The target was an mRNA interferase from a Deltaproteobacteria bacterium: MVIRRGQIWWVDFADRGGSEPGYRHPALVLQRDEVNASRIATVVVCVLTSNRALARAPGNTLLPRRATRLARDCVANASQLATVNKDDLDQLIATLPRDLLAKVSRGVGWFLQLES

The starting binder was an antibody Fv, numbered here sequentially along each chain: VH: EVQLVESGGGLVQPGGSLRLSCAASGFTFSSYAMSWVRQAPGKGLEWVSVISKDGNTYYADSVKGRFTISRHNSKNTLYLQMNSLRAEDTAVYYCARFRIRDNVWGQGTTVTVSS VL: DIVMTQSPSFLSASVGDRVTITCRASQGIDNGVAWYQQKPGKAPKLLIYAASRLKSGVPSRFSGSGSGTEFTLTISSLQPEDFATYYCQQHDWDSPITFGQGTKLEIK

Folding the sequences together gives this model.
């Protein structure tokens, strides 16, 4: 199992991972690949939500279903960054196109005030 | 090991109320979403409700407005308050913890709504 | 809500037979299907998750397939202990959990 930044995985959350009632959620790997390749047991992800209204929130990015290969459009939610165990990444769904990954990265960076 | 034990089932008249409890052990209860699922006699499974670790709730349309799911994390206990009970609420009620690769169910507690 | 329609409702077969149970979702759910076995008086037991992945400890004669709207549970060589009722369940991430109506499997 090779974990890379920009991958979207089904993640097995102990909690529901958002406002949706399901028990698995898609999440985008944001952790850099040098760290992903290390012995660290965890990975930092951005939770994806089907609540399209959240696309309006600053720092959030709308992801079309064609780019994620999910059944619905979703939003990369900058306010839902999570640290998960690598073992909780259940199944690789897709790799996000570079342009969209850059847009998500800028939105998260703005949300966390990392580009000042 | 991980265990869920339901209690509080019984016979109740239509329009009545009943409170179910589920005692959890063998895991960090406060970290997990918890669900109720029911099964009417001779029928299939019906998901009823879920509560997140932080108390956010979701209900099946068939019970919305009548049932209230809640949790007491320091007591490791999940609750289902059932009001305005109807004959169609007659079922075995299971407490459950869902994960992708595994889930845990209790033994169930029987609720009978009858005149 | 996503409706899961299971077929057949009842199935009778002999030990050693290959058995197939199907489940159709009312809309696309990717691979968001689980399969359960339930014996009388017992809680359901998970067999298959994510449409095709076998839960640890479940015999390899059980398998699952499908994506989108159509899903199949297969028992490759039926054993006497496989007498039970089988349910599909969708676990799509943005919908309430729903179950198929069940398939009762009897061994001849």

At the site, the heavy chain faced the target's acidic Asp12, Asp15 and Asp90. The light chain met its basic Arg24 and Arg72 and a patch of rings formed by Trp10, His25 and Pro26. Both chains closed around target Tyr23. All structures and binding outcomes here were computed predictions, not measurements. Each design was made from the best so far, the baseline.

Heavy-chain Ser52Gly+Phe98Thr with light-chain Asp30Ile rendered the binder far less potent in the prediction. Thr98 still reached target Tyr23, but neighbouring heavy-chain Ile100 lost its hold on target Asp12 and Arg24, and Ile30 gave up the contact with target Ala71. Removing the aromatic ring may have unsettled CDR-H3, though no substitution was tested alone.

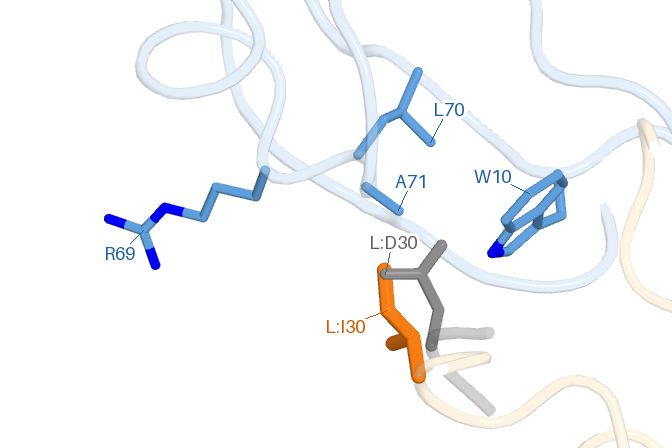
Light-chain Asp30Ile, old side chain gray and new orange, is shown with target Arg69, Leu70 and Ala71 in blue. Dashes in these pictures mark polar contacts in a single prediction; a bond that most other predictions lack is treated as absent in the text.

The light-chain His91Ser+Ile97Ala variant's predicted affinity stayed about level with the baseline. Ser91 kept target Tyr23 but released Arg24, and Ala97 no longer reached Tyr23. Extra packing of light-chain Trp93 against target Leu70 and Cys74 may have compensated. A tie left the baseline unchanged.

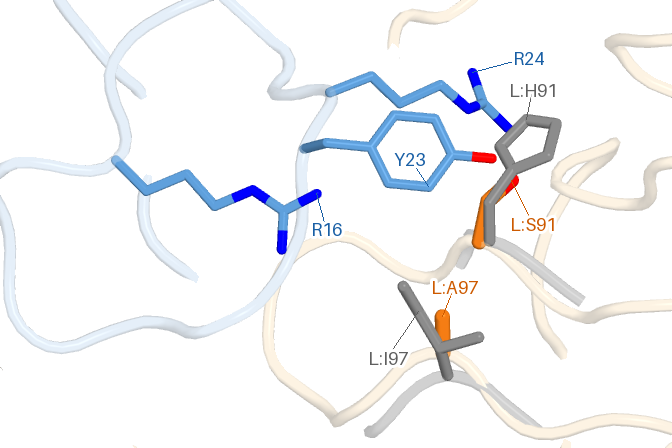
Light-chain His91Ser+Ile97Ala is shown with target Arg16, Tyr23 and Arg24.

When heavy-chain Arg101Lys and light-chain Arg53Lys were introduced, computed binding stayed about the same. Both lysines inherited the arginines' salt bridges to target Asp90, although Lys53 lost a hydrogen bond to its backbone. Either positive side chain apparently served.

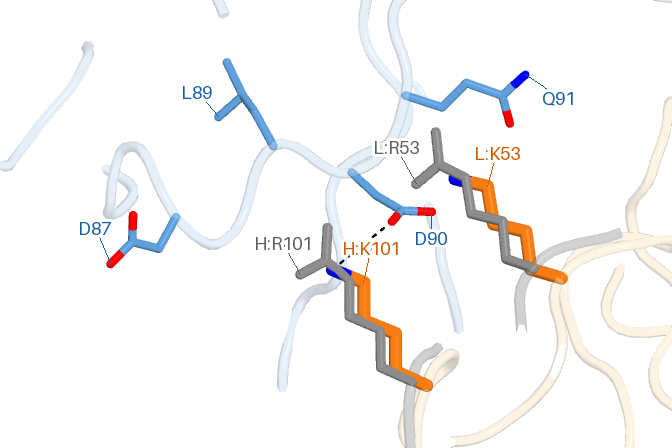
Heavy-chain Arg101Lys and light-chain Arg53Lys appear beside target Asp90 and Gln91.

Light-chain Asp92Asn+Asp94Pro, within CDR-L3, had a neutral influence on modelled binding. Both aspartates had formed salt bridges with target Arg72. These disappeared, while Pro94 rested against target Glu20, Ser50 and Arg72, suggesting that packing could stand in for charge pairing.

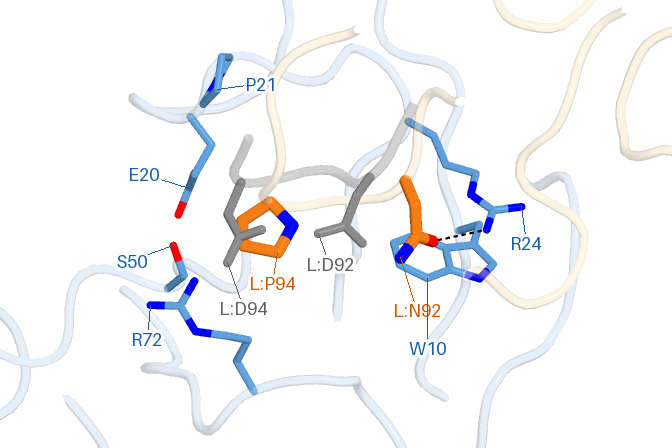
Light-chain Asp92Asn+Asp94Pro appears with target Glu20, Arg24, Ser50 and Arg72.

With heavy-chain Tyr32Asn and light-chain Gly32Phe, binding was expected to be comparable. Asn32 only grazed target Ala14, where tyrosine had packed, while Phe32 gained contact with target Trp10 and Arg24. The lost and added rings may have offset each other.

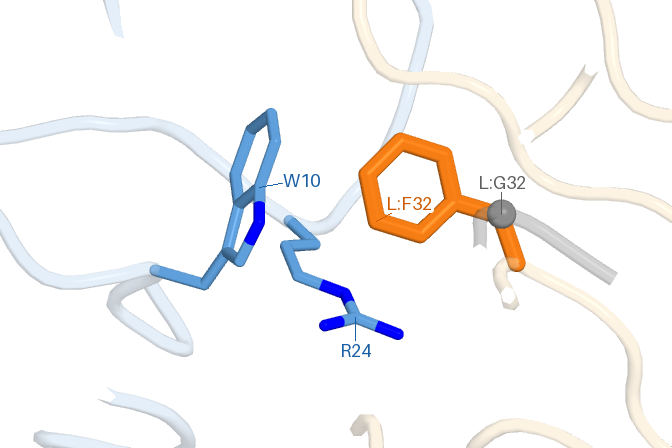
Light-chain Gly32Phe is drawn beside target Trp10 and Arg24.

Heavy-chain Phe98Ile with light-chain Gly32Tyr was predicted to make the binder far less potent. The complex could not be modelled reliably, so contacts offered no explanation. Still, light-chain position 32 had just tolerated a ring, whereas both designs removing Phe98, which lay against target Tyr23, had fared badly. That made Phe98 the likelier cause.

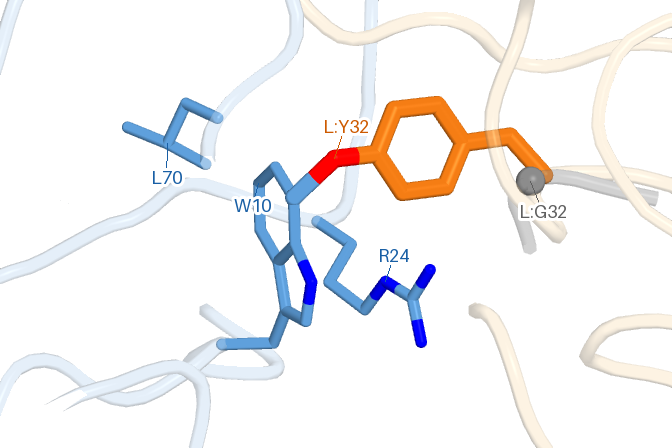
Light-chain Gly32Tyr is drawn with target Trp10, Arg24 and Leu70.

For heavy-chain Arg101Lys with light-chain His91Asp, computed affinity remained near the baseline. Lys101 again paired with target Asp90. Asp91 lost histidine's contact with target Arg24 but hydrogen-bonded to target Tyr23, seemingly taking over that role from light-chain Gln89.

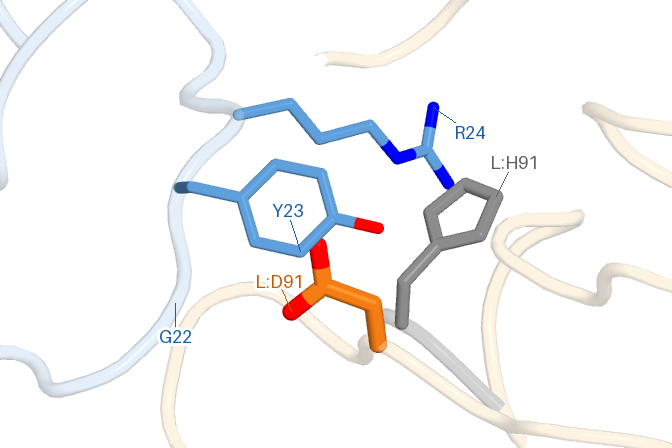
Light-chain His91Asp is shown near target Gly22, Tyr23 and Arg24.

When light-chain Arg53Lys+Gln89Leu was introduced, predicted binding hardly changed. This time Lys53 lost the salt bridge to target Asp90, and nonpolar Leu89 could not keep glutamine's hydrogen bond to target Tyr23. Neither interaction seemed essential.

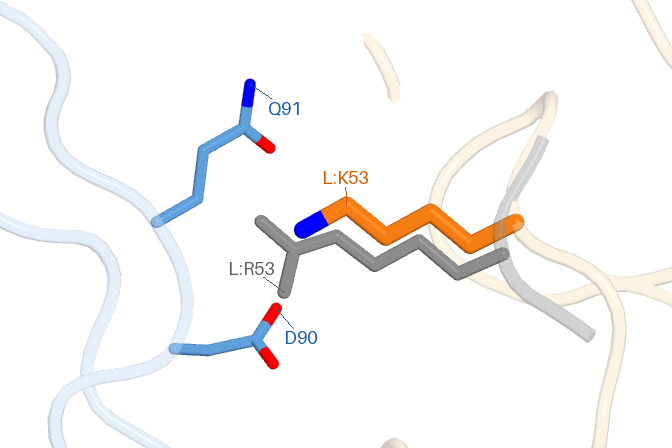
Light-chain Arg53Lys appears next to target Asp90 and Gln91.

Heavy-chain Lys53His with light-chain Asp92Thr was neutral for modelled binding. His53 kept lysine's contacts with target Asp15 and added a side-chain hydrogen bond, while Thr92 surrendered the salt bridge to target Arg72. That bridge again looked dispensable.

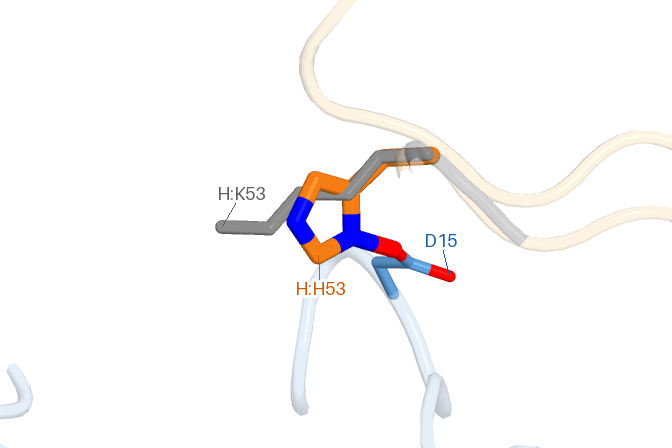
Heavy-chain Lys53His is shown beside target Asp15.

With heavy-chain Ser35Arg+Arg99Phe, binding was expected to be poorer. Phe99 still lay against target Asp12 and Ala14 but lacked arginine's salt bridge and hydrogen bond to Asp12. Arg35 newly reached the backbone of target Pro21, yet heavy-chain hydrogen bonds to target Ala14 and Asp15 vanished. A nonpolar ring probably suited this acidic surface poorly, though the bulkier Arg35 could also have contributed.

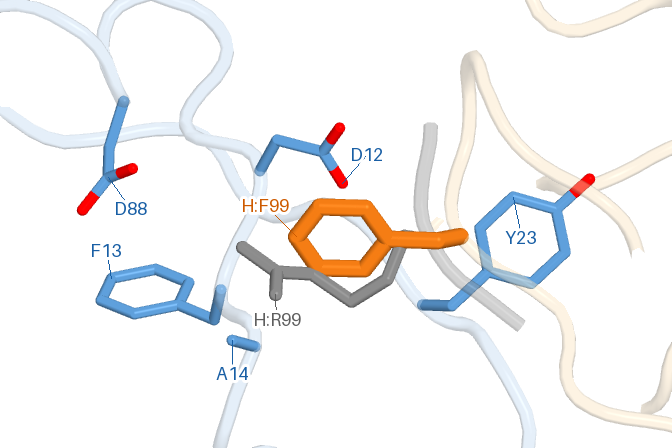
Heavy-chain Arg99Phe is drawn with target Asp12, Ala14 and Asp88.

Heavy-chain Tyr58Ala with light-chain Trp93Tyr, still made on the starting binder, was predicted to render it more potent, and this became the baseline. Ala58 touched target Ser19 instead of Pro21, which heavy-chain Trp47 now met. Tyr93 kept tryptophan's contacts around target Trp10, His25 and Pro26 and added Arg72. Light-chain Asp94 traded its Arg72 salt bridge for hydrogen bonds to target Thr49 and Ser50. Smaller side chains may have let their neighbours settle closer.

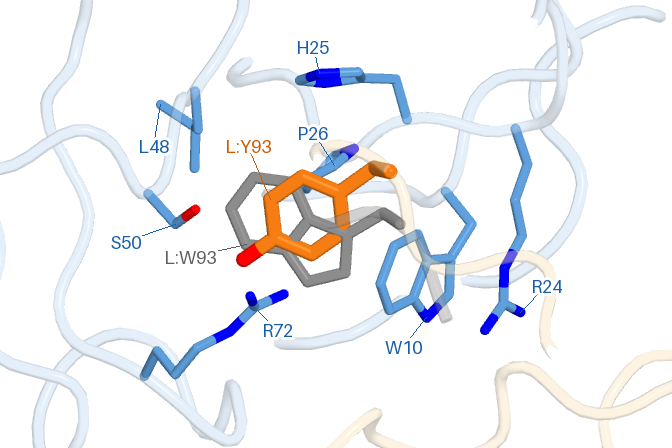
Light-chain Trp93Tyr appears among target Trp10, His25, Pro26 and Arg72.

The light-chain Ala50Trp+Tyr93Trp variant's predicted affinity sank below this new baseline. Trp50 reached target Trp10, Arg24, Asp90 and Gln91, where alanine had made no lasting contact, and Trp93 spread further than tyrosine. However, heavy-chain Arg99 lost a salt bridge to target Asp88, and heavy-chain Trp47 left target Pro21. Added light-chain bulk may have displaced the heavy chain.

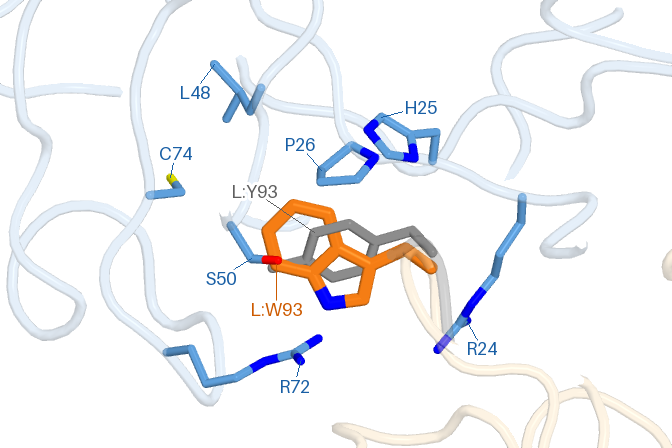
Light-chain Tyr93Trp appears among target His25, Pro26, Leu48 and Cys74.

When heavy-chain Lys53Ser and light-chain His91Asn were introduced, computed binding improved, and both were carried forward. Ser53 added a side-chain hydrogen bond to target Asp15, and heavy-chain Asp54 no longer sat close to that like charge. Asn91 kept histidine's packing against target Tyr23 and Arg24 while hydrogen-bonding to Tyr23. Either short polar side chain could have supplied the gain.

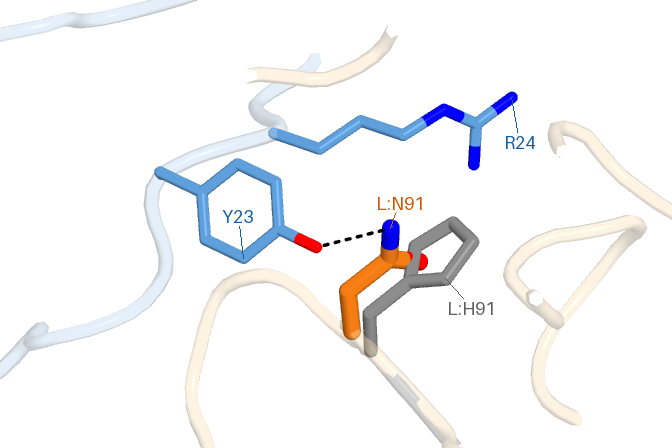
Light-chain His91Asn is shown with target Tyr23 and Arg24.

Heavy-chain Ser31Asp with light-chain Asn31Asp had a neutral influence on predicted binding and was not kept. The heavy-chain position stayed at the fringe of target Ala14 and Asp15. The light-chain aspartate replaced hydrogen bonds to target Arg24 and Gln91 with a salt bridge to Arg24, apparently an even exchange.

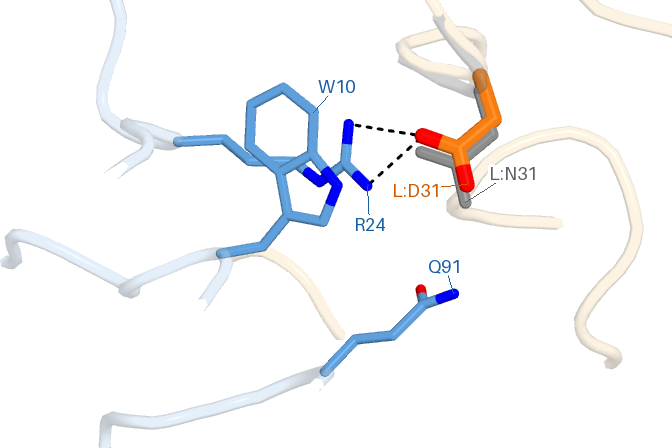
Light-chain Asn31Asp is drawn near target Trp10, Arg24 and Gln91.

With heavy-chain Arg99Tyr and light-chain Tyr93His+Asp94Gly, binding was expected to be far poorer. No trustworthy arrangement emerged, so only the old contacts offered clues. Arg99 had paired with target Asp12 and Asp88, Tyr93 had covered the target's Trp10 patch, and Asp94 had bonded to target Thr49 and Ser50. Disturbing them together probably cost both chains their anchors.

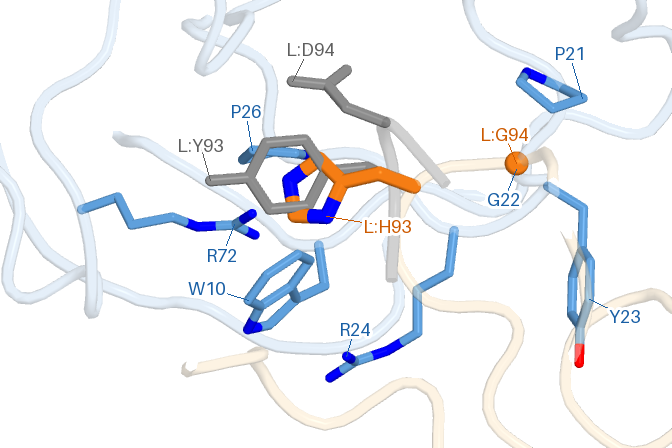
Light-chain Tyr93His+Asp94Gly is laid onto the earlier design's pose, with target Trp10, Pro26 and Arg72.

Heavy-chain Ser52Tyr with light-chain Tyr93Ile made the modelled binder far less potent. Tyr52 extended beyond target Asp15 to hydrogen-bond with the backbones of target Glu20 and Gly22. Ile93 kept target Trp10, His25 and Pro26 but lost Thr49, Ser50 and Cys74. A branched side chain may have replaced the flat ring poorly, or the large Tyr52 may have shifted CDR-H2.

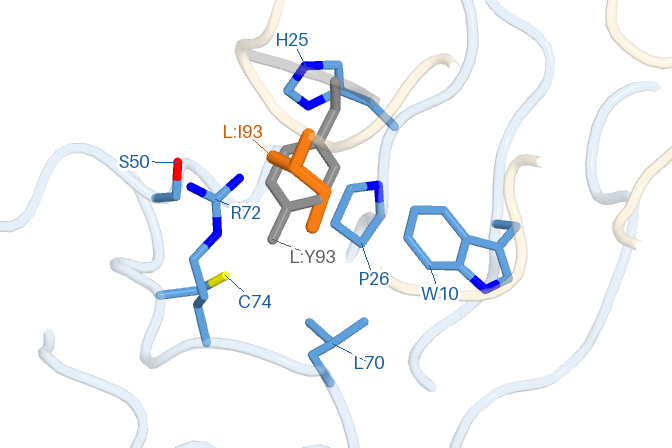
Light-chain Tyr93Ile appears with target Trp10, His25, Pro26 and Arg72.

The heavy-chain Ala33Gly+Ser53Lys+Ala58Tyr variant's computed affinity stayed level, so the baseline stood. Gly33 kept the backbone hydrogen bond to target Ala14, Lys53 largely let go of target Asp15, and Tyr58 added a bond to the backbone of target Ser19. Restoring both starting residues at no clear cost hinted that the earlier gains owed more to the light chain.

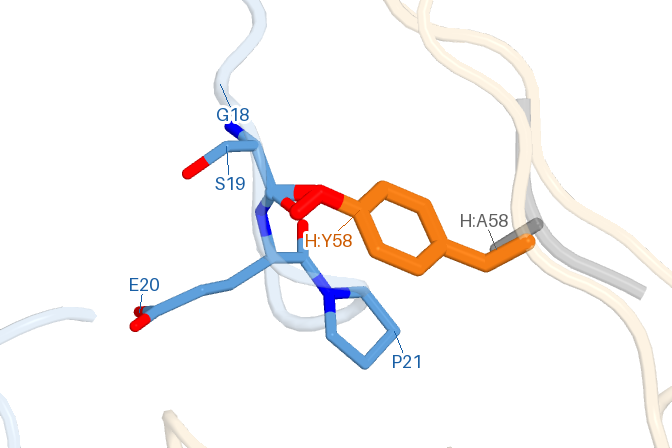
Heavy-chain Ala58Tyr is shown beside target Ser19, Glu20 and Pro21.

When heavy-chain Ser31Asp and light-chain Asn31Asp+Ile97Met were introduced, predicted binding improved, and all were kept. The aspartates behaved as before, the light-chain one pairing with target Arg24. Because they had been neutral together, the gain pointed to Met97, at least in their company. Where isoleucine had touched target Tyr23, methionine lay against target Gly18, and their backbones hydrogen-bonded. Heavy-chain Trp47 and Val50 also met target Ser19 and Gly17, suggesting that the flexible, unbranched side chain let this target loop settle between the chains.

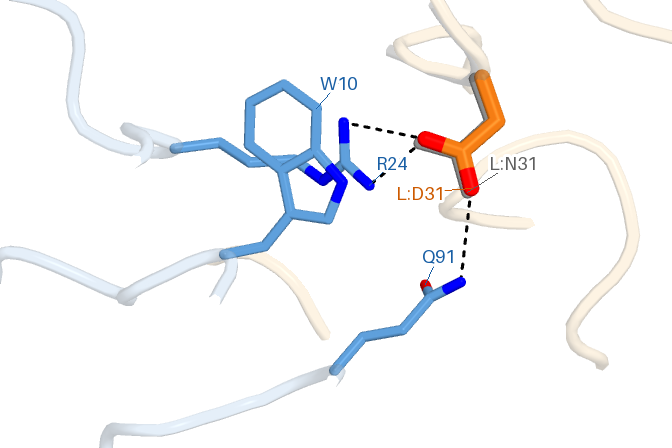
Light-chain Asn31Asp is shown with target Trp10, Arg24 and Gln91.

That design was the best overall, predicted to bind far better than the start. It carried heavy-chain Ser31Asp+Lys53Ser+Tyr58Ala and light-chain Asn31Asp+His91Asn+Trp93Tyr+Ile97Met: VH: EVQLVESGGGLVQPGGSLRLSCAASGFTFSDYAMSWVRQAPGKGLEWVSVISSDGNTAYADSVKGRFTISRHNSKNTLYLQMNSLRAEDTAVYYCARFRIRDNVWGQGTTVTVSS VL: DIVMTQSPSFLSASVGDRVTITCRASQGIDDGVAWYQQKPGKAPKLLIYAASRLKSGVPSRFSGSGSGTEFTLTISSLQPEDFATYYCQQNDYDSPMTFGQGTKLEIK

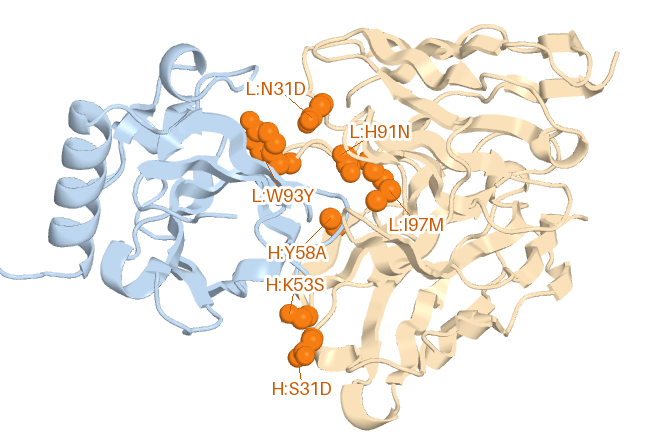
The whole final complex shows the target in pale blue, the binder in pale orange and side chains differing from the start as orange spheres.

So what did this target want? On the heavy chain, the predictions favored an aromatic Phe98 against target Tyr23, a positive Arg99 at target Asp12 and Asp88, and arginine or lysine at position 101 for target Asp90. Ile100 packed centrally but was never varied. On the light chain, they favored tyrosine at 93 over target Trp10, His25 and Pro26, and methionine at 97 beside target Gly18. Short polar residues suited light-chain position 91, at target Tyr23, and heavy-chain position 53, at target Asp15, though both tolerated alternatives.

Because substitutions came in groups, the warnings remained inferences. The predictions went against designs that removed the ring of heavy-chain Phe98 or the charge of Arg99, made light-chain position 93 aliphatic, or added bulk at heavy-chain 35 or 52 or light-chain 50. They favored keeping the aromatic and charged anchors seated over adding large side chains around them.